The surface of the bacterial protein BdrN that this binder covers is made largely of loops, bordered by short stretches of helix and strand. It mixes exposed aromatic and aliphatic side chains with acidic and basic ones. The binder is a 92-residue helical miniprotein that lies against it with its second and third helices.

The target sequence is MVWLNSNSAGKQNYLELRLNAPKGERILLDFNPLKTSDVPNWEAKWKDWHCYNNPLRIYLQDYEILLPYFKKIYPLVDASDGTLRQELDFCFDNWIEKNDWLKIIDEIENNLEHNLEHVSDSERKFLSDFIKWLKEALKYTTITVVEGNL

The starting binder is SDRFWKRIYRLLELLRDPDLSPDEKLDIIREIRKRLKKYMKEFVEENADRANDPEVQKEFRELLERIRKVKEELPKEFRKILKKLREERRRQ

Predicted structure:
């Protein structure tokens, strides 16, 4: 089941994508696909949008592997309120639309194909697993919210 | 209410206190976020049956704008905290 049936927050089964983050790391990002078909633009914020069954969790040190690719989509217009954002914000929710995610996928695939960043085999697997999860999520949503836990 | 926002601004002032550790400042950022989310949730619950009312929509937009202003202050302090944590981790 891709979407949970309840309005209850906290029922999701988080998938951890982990490589170098130490066990004690507490700074993280959760990647939560938004079920946009049920809610008008501004009304999406009225309802609990935590209903994708398997969101992705990535800790701070491992997000650093993704950082060069996220830099490629910024500055961007946040899909939730139309404001221009200069960078991903660990302190709030980042509403990123499908076209920006596709650009990240393209940048990661290009780097993997040409080895432009001199990434290790384990980092290559991390990146590959990230885009695999992301491509699956994009079958069901046009917005994935990157939720910082700060 | 005025009390809620006064508390938020006091927490923002604490983030600038040089005597607080990075971990203490991270806790303050989490407290600000928790309070903002709770306030937004309570607004939504209190106005759920009037979501299409233009006055409620105006109030919601004003709430979002005030939250945006707080969001502009937090990244500056978070970047300082993150830099210091990275330095501490490299030494270990």
């Amino acid at each position: 089941m891709v979407w949970l049936n309840s309005n209850s927050a906290g029922k999701q089964n988080y998938l951890e994508l982990r490589l170098n983050a130490p066990k004690g790391e507490r700074i993280l990002l959760d990647f939560n696909p938004l079920k946009t078909s049920d809610v008008p633009n501004w009304e999406a914020k009225w309802k609990d949008w935590h209903c994708y069954n398997n969101p992705l969790r990535i800790y701070l040190q491992d997000y650093e592997i993704l950082l060069p690719y996220f830099k490629k989509i910024y500055p961007l217009v946040d899909a939730s309120d139309g404001t221009l954002r200069q960078e991903l914000d660990f302190c709030f929710d980042n509403w990123i639309e499908k076209n920006d995610w596709l650009k990240i996928i393209d940048e990661i695939e290009n780097n993997l194909e040409h080895n432009l960043e001199h990434v290790s085999d384990s980092e290559r697997k991390f990146l590959s697993d990230f885009i695999k999860w992301l491509k699956e999520a994009l079958k069901y949503t046009t917005i994935t919210v990157v939720e910082g836990n700060l | 209410s005025d009390r809620f926002w006064k508390r938020i601004y006091r927490l923002l002032e604490l983030l600038r206190d040089p005597d607080l550790s990075p971990d203490e400042k991270l806790d303050i950022i989490r407290e600000i976020r928790k309070r903002l989310k709770k306030y937004m949730k309570e607004f939504v619950e209190e106005n759920a049956d009037r979501a299409n009312d233009p006055e409620v929509q105006k109030e919601f937009r004003e709430l979002l704008e005030r939250i945006r202003k707080v969001k502009e202050e937090l990244p500056k302090e978070f970047r300082k905290i993150l830099k210091k944590l990275r330095e501490e981790r490299r030494r270990q």

All structures and binding effects here, however plausible, are predictions and have not been measured. Each variant is built on the best design so far, called the template, and compared with it. Edited residues always belong to the binder, and the residues they touch belong to the target.

We begin with P75Q, in helix 3, where Pro75 only grazes the target's Glu87 and Asp89. Our calculations indicate that P75Q favors complex formation. Gln75 packs against Asp89, while the binder's Arg33 gains contact with Phe92 and its Arg89 trades a salt bridge with Glu25 for one with Glu64. Glutamine probably helps by reaching farther and by suiting a helix better than proline does. The edit enters the template.

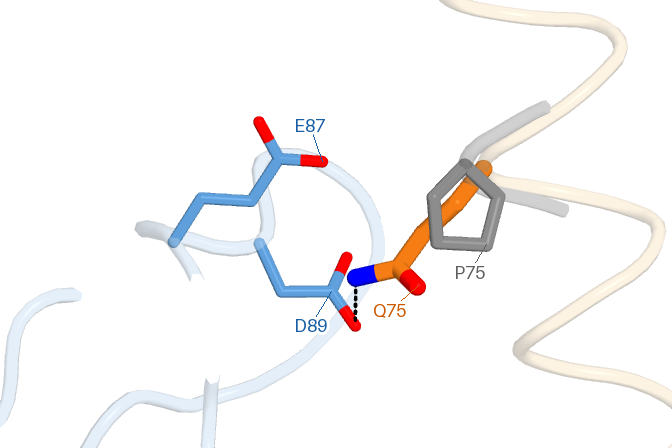
P75Q beside the target's Glu87 and Asp89, with the old side chain in gray, the new one in orange and target residues in blue. These views use one predicted model apiece and draw its polar contacts as dashes; the text counts only contacts that most of the models share.

Next is L26F+R30K+A48I. In helix 2, Leu26 rests on the target's Ile27 and Leu150, while Arg30 lies against Leu150, hydrogen-bonds to the Asn149 backbone and sits near the like-charged Arg26. Ala48, in a loop, brushes Glu43. What these edits produce is weaker predicted binding. Phe26 keeps the same partners, Lys30 packs without the hydrogen bond, and Ile48 meets Glu43. Elsewhere, the binder's Phe60 loses Trp46 and its Phe78 loses Cys91. No single edit can be blamed, and the template stays.

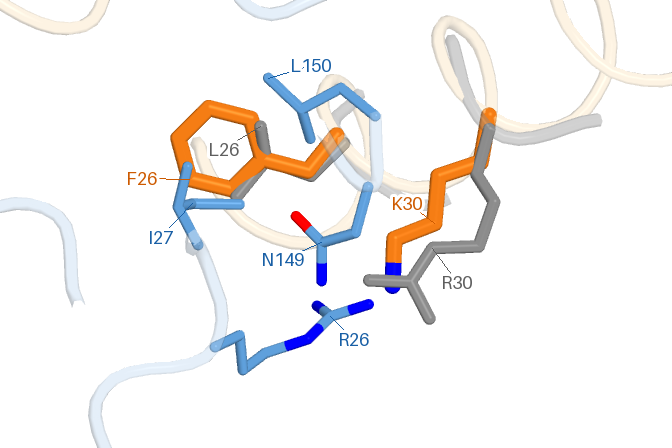
R30K and L26F with the target's Arg26, Ile27, Asn149 and Leu150.

D23N removes a charge from helix 2, where Asp23 makes a salt bridge and a backbone hydrogen bond with the target's Arg26. With D23N, the computed affinity stays about where it was. Asn23 retains the hydrogen bond but not the salt bridge, suggesting that this charge pair adds little. The template keeps aspartate.

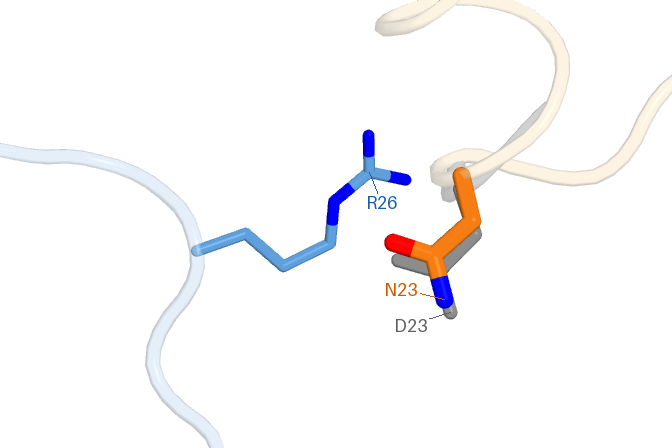
D23N next to the target's Arg26.

M40R replaces a helix 2 methionine that lies against the target's Trp46. Following M40R, the binder is expected to bind less tightly. Arg40 still packs on the tryptophan, but the binder's Arg33 loses Phe92 and its Phe78 loses Cys91. A charged group may be costly to accommodate on this aromatic surface, where methionine is flexible and nonpolar. Met40 stays.

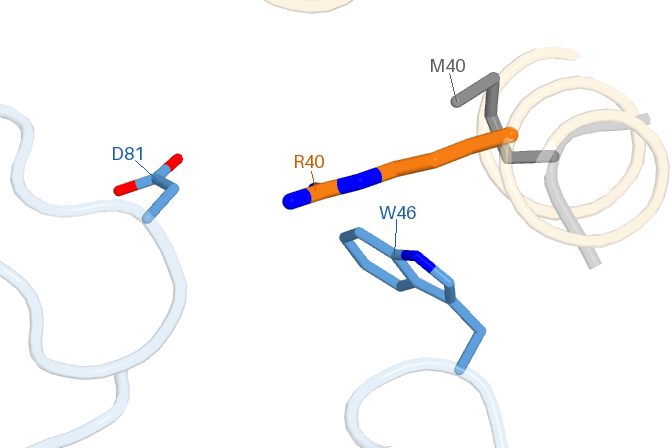
M40R with the target's Trp46 and Asp81.

K71R exchanges one basic residue for another in helix 3. Lys71 forms a salt bridge with the target's Asp89 and packs on Phe92, close to the positive charges of Lys45 and Arg85. The calculations indicate that K71R favors the complex. Arg71 preserves the salt bridge and the Phe92 contact, is no longer near Lys45, and now packs against Arg85. Its flat guanidinium group can lie against other planar groups while pairing with a carboxylate, which may explain the gain. Arg71 is carried forward.

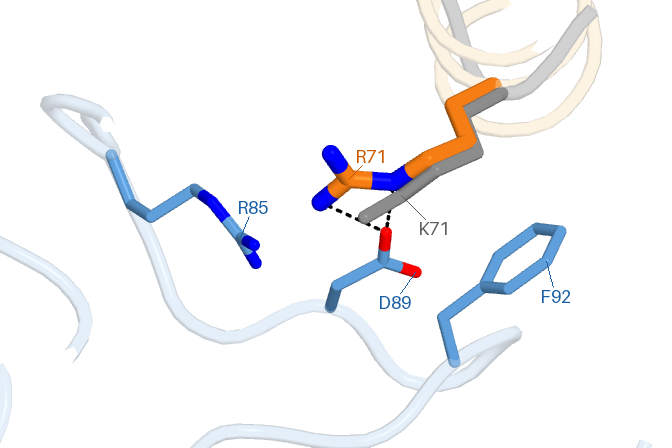
K71R among the target's Arg85, Asp89 and Phe92.

R30H changes the arginine that touches the target's Leu150 and Asn149 backbone near Arg26. The predicted result is essentially unaltered binding. His30 packs on Leu150 and hydrogen-bonds to that residue's backbone instead. Relief from the nearby like charge may offset whatever the longer side chain supplies. The template is unchanged.

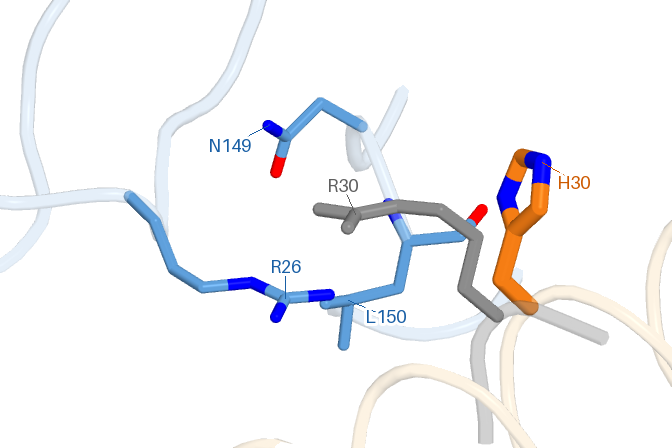
R30H with the target's Arg26, Asn149 and Leu150.

I29M alters a helix 2 isoleucine seated against the target's Cys91 and Leu150. With I29M, the modelled affinity holds about level. Met29 only skims both residues, and the binder's Leu74 loses Phe92. Snug packing at position 29 therefore seems dispensable in this template, which nonetheless retains isoleucine.

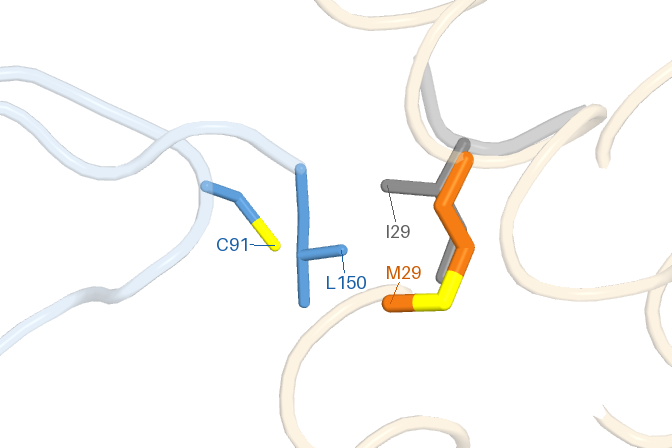
I29M beside the target's Cys91 and Leu150.

F78I removes an aromatic ring from helix 3. Phe78 spans a hydrophobic patch formed by the target's Ile27, Phe90, Cys91 and Leu150. Following F78I, the binder is predicted to bind about as tightly as the template. Ile78 reaches only Leu150, while the binder's Arg89 picks up Gln61. The contacts do not readily explain why losing so much packing costs so little. Phe78 remains.

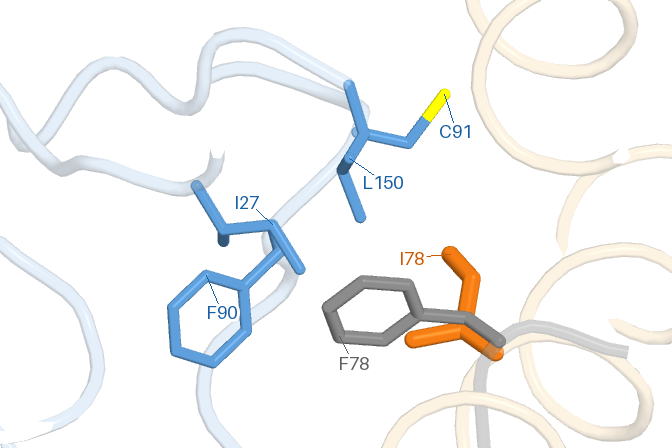
F78I against the target's Ile27, Phe90, Cys91 and Leu150.

R30M puts a nonpolar chain in place of the arginine that packs on the target's Leu150 and bonds to the Asn149 backbone. Our calculations indicate that R30M is roughly neutral toward complex formation. Met30 packs against Asn149 and Leu150, giving up both the hydrogen bond and the like-charge pairing with Arg26, and the binder's Arg89 gains a hydrogen bond to Gln61. Gains and losses may cancel here, and the edit is not adopted.

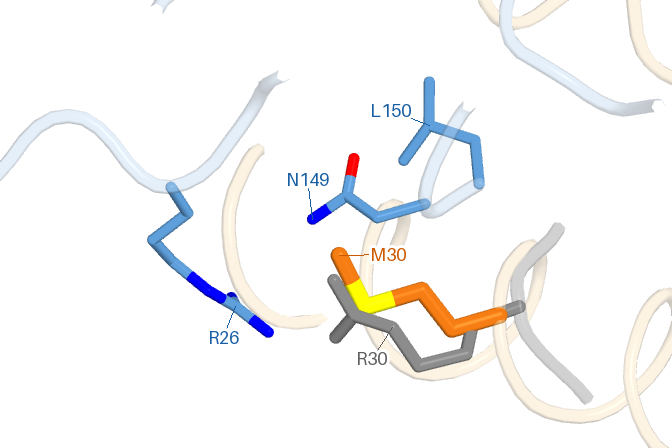
R30M near the target's Arg26, Asn149 and Leu150.

R33D reverses a charge in helix 2. Arg33 forms a salt bridge with the target's Asp93, hydrogen-bonds to the backbones of Cys91, Gly148 and Leu150, and packs on Cys91 and Leu150. What R33D produces is far weaker predicted binding. Asp33 keeps only the packing on Leu150, and the binder's Arg71 also loses its salt bridge with Asp89. Aspartate is short, cannot donate hydrogen bonds to carbonyl oxygens through its charged side chain, and probably repels Asp93. Arg33 stays.

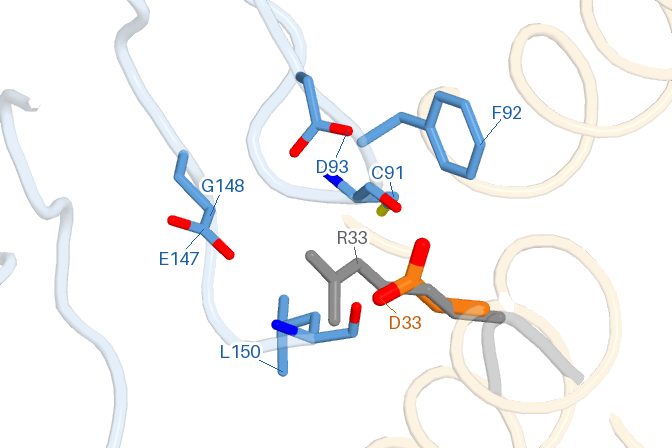
R33D with the target's Cys91, Phe92, Asp93, Glu147, Gly148 and Leu150.

R71W substitutes a large aromatic for the arginine that pairs with the target's Asp89 and lies against Arg85 and Phe92. With R71W, the computed affinity falls. Trp71 hydrogen-bonds to the Cys91 backbone and packs on Cys91 and Phe92, but the salt bridge is gone, and the binder's Ile29, Ile67 and Leu74 lose packing contacts. The new ring apparently cannot compensate for the charge pair and the disturbance around it. The template keeps Arg71.

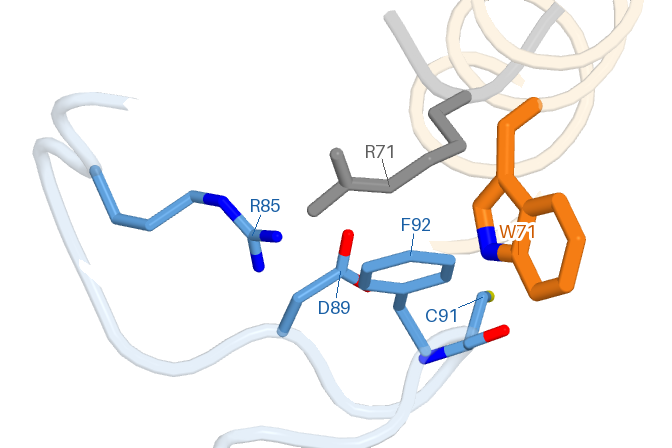
R71W with the target's Arg85, Asp89, Cys91 and Phe92.

K41Y+F60Y+R68E spans both interface helices. Lys41 only grazes the target's Trp46, Phe60 packs on Trp42 and Trp46, and Arg68 has no stable partner. Following these edits, the binder is expected to bind more tightly. Tyr41 is still only lightly in touch with Trp46. Tyr60 retains both tryptophan contacts and adds a hydrogen bond to Trp46, while Glu68 forms a salt bridge with Arg85. Either new polar interaction could contribute, but this variant cannot separate them. All three edits enter the template.

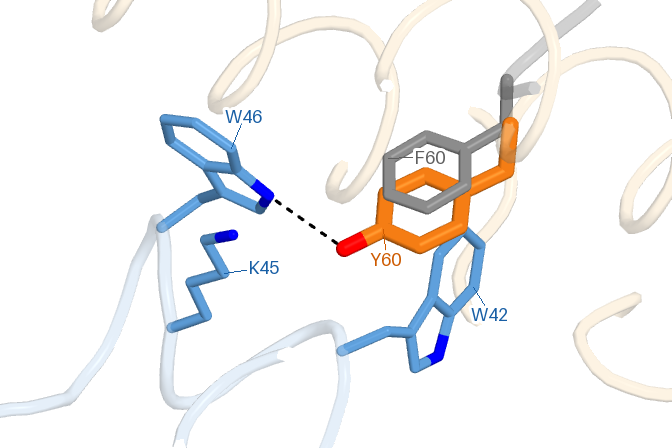
F60Y with the target's Trp42, Lys45 and Trp46.

E68Y replaces the glutamate that now pairs with the target's Arg85. Our calculations indicate that E68Y disfavors complex formation. Tyr68 loses the salt bridge and makes only glancing contact with Leu84. This supports a role for negative charge opposite Arg85, though it does not tell us how much of the preceding gain comes from R68E. Glu68 is retained.

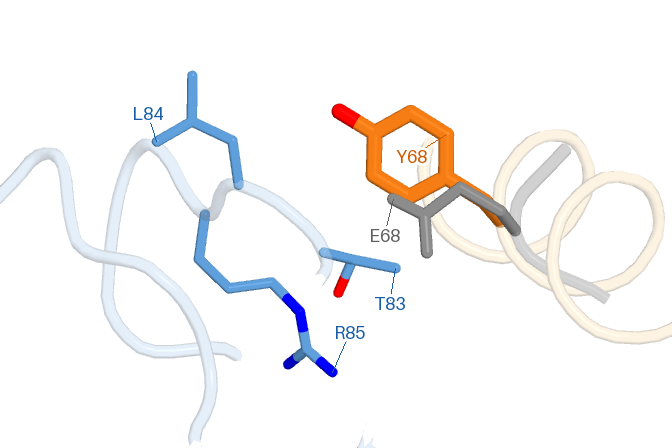
E68Y near the target's Thr83, Leu84 and Arg85.

R71Y places a phenol ring where Arg71 bridges to the target's Asp89 and packs on Arg85 and Phe92. The predicted effect is much weaker binding. The modelled complex is too uncertain for us to assign contacts to Tyr71. Loss of the positive charge is a plausible cause, as with tryptophan, but we cannot say why tyrosine fares so poorly. The template stands.

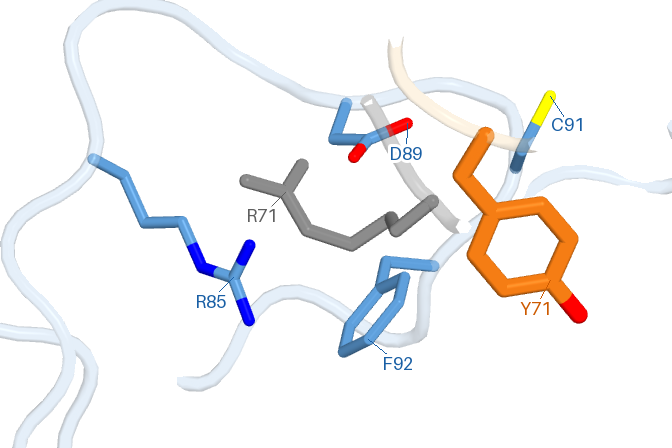
R71Y with the target's Arg85, Asp89, Cys91 and Phe92.

R30M now appears on the template carrying Tyr41, Tyr60 and Glu68. Arg30 still touches the target's Leu150 and Asn149 backbone, near Arg26. With R30M, the predicted affinity falls. Met30 packs only on Leu150, without the Asn149 contact it makes on the earlier template, and the binder's Ile29 again loses Cys91. The missing contact might matter, but the broader lesson is that an edit computed as neutral in one background need not be so in another. Arg30 stays.

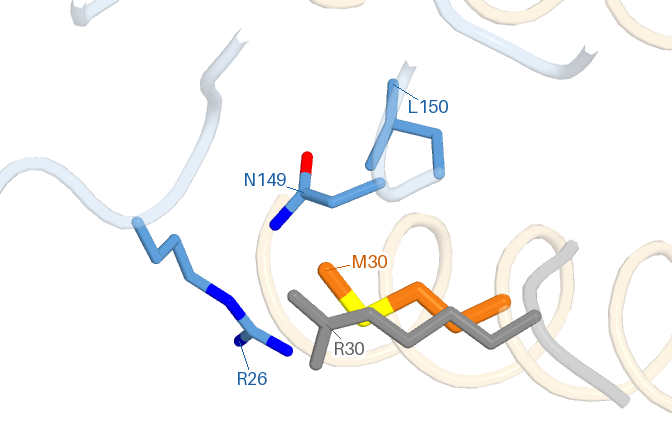
R30M with the target's Arg26, Asn149 and Leu150.

In V44I+A51Y+Q75H, the first residue, Val44 of helix 2, nestles against the target's Trp42, Glu43 and Trp46. Ala51, in the loop, packs on Trp42, and Gln75 on Asp89. Following these edits, the binder is expected to bind less tightly. Ile44 keeps only Trp42, Tyr51 finds no new partner, and His75 leaves Asp89 to pack on and hydrogen-bond with Glu87. Extra bulk may fit poorly around the tryptophans, though the shift at position 75 could equally be responsible. None of the edits is kept.

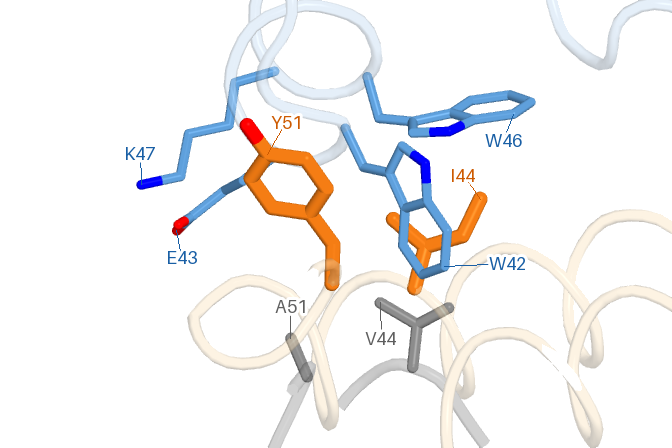
V44I and A51Y with the target's Trp42, Glu43, Trp46 and Lys47.

L74M changes a helix 3 leucine that packs on the target's Cys91 and Phe92. The calculations indicate that L74M favors the complex. Met74 packs on Cys91 alone, while the binder's Arg33 loses its hydrogen bond to the Leu150 backbone and its Arg86 loses a salt bridge with Glu64. These contacts do not explain the gain, although an unbranched chain might settle more easily here. Met74 joins the template.

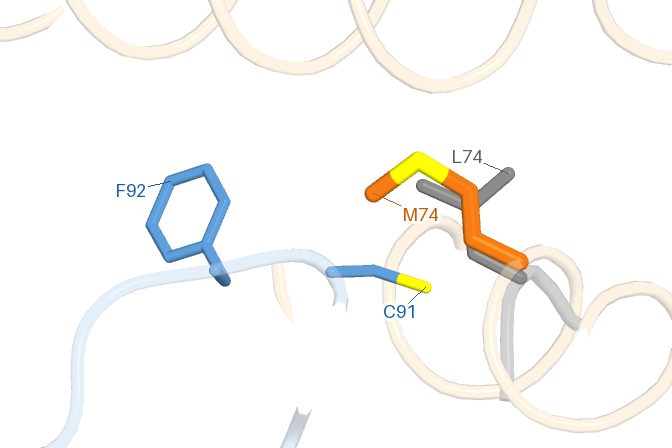
L74M beside the target's Cys91 and Phe92.

D23S+R71E+L85M combines a charge removal, a charge reversal and a hydrophobic exchange. Asp23 pairs with the target's Arg26, and Leu85, in helix 3, brushes Ile27. Arg71 bridges to Asp89, packs on Phe92 and hydrogen-bonds to the Asp93 backbone. What these edits produce is far weaker predicted binding. Ser23 only grazes Arg26, Glu71 does the same with Arg85 and Cys91, and Met85 with Leu60. The binder's Leu36 and Lys37 also lose Phe92. An acid near Asp89 is the likeliest culprit, given the other results at position 71, but its effect is not isolated. The template is unchanged.

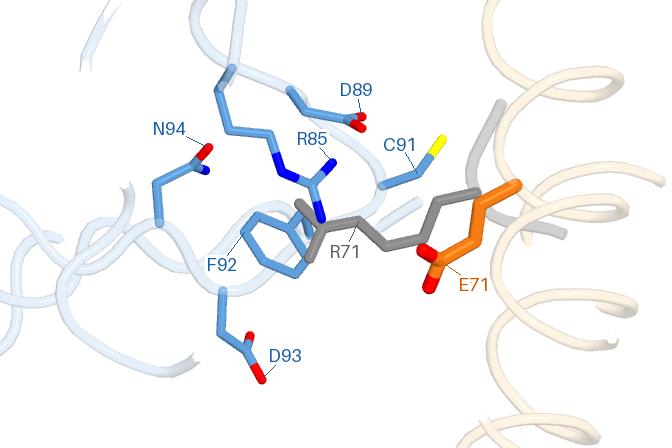
R71E with the target's Arg85, Asp89, Cys91, Phe92, Asp93 and Asn94.

The best design overall carries K41Y+F60Y+R68E+K71R+L74M+P75Q. It is predicted to bind far better than the starting binder, and its interface is modelled with confidence.

Its sequence is SDRFWKRIYRLLELLRDPDLSPDEKLDIIREIRKRLKKYMYEFVEENADRANDPEVQKEYRELLERIEKVREEMQKEFRKILKKLREERRRQ

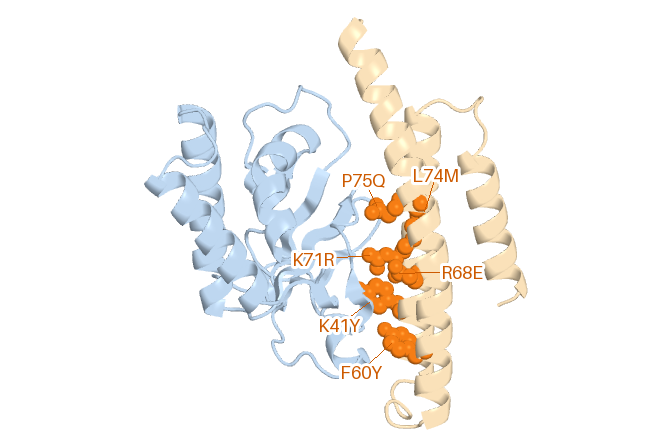
The final complex, with the target in pale blue, the binder in pale orange and the side chains that differ from the start as orange spheres.

What the predictions favor most clearly is arginine at binder positions 33 and 71, on the target's loop from Asp89 to Phe92 and the adjoining Asp93. In the final model, Arg33 packs on Phe92 and hydrogen-bonds to the Gly148 backbone, while Arg71 pairs with Asp89, packs on Phe92 and reaches the Asp93 backbone. Nearby, the predictions prefer glutamate at 68 opposite the target's Arg85, methionine at 74 against Cys91, and glutamine over proline at 75 beside Asp89.

At the target's Trp42 and Trp46, the favored design offers uncharged packing from Met40, Val44 and Ala51, together with Tyr41 and a hydrogen-bonding Tyr60, although the tyrosines are never tested separately. Binder positions 23, 29 and 78 each tolerate the single substitution tried, and tolerance at 30 depends on the template. The predictions argue against aspartate at 33, aromatic and probably acidic residues at 71, arginine at 40, and giving up the acid at 68 for tyrosine.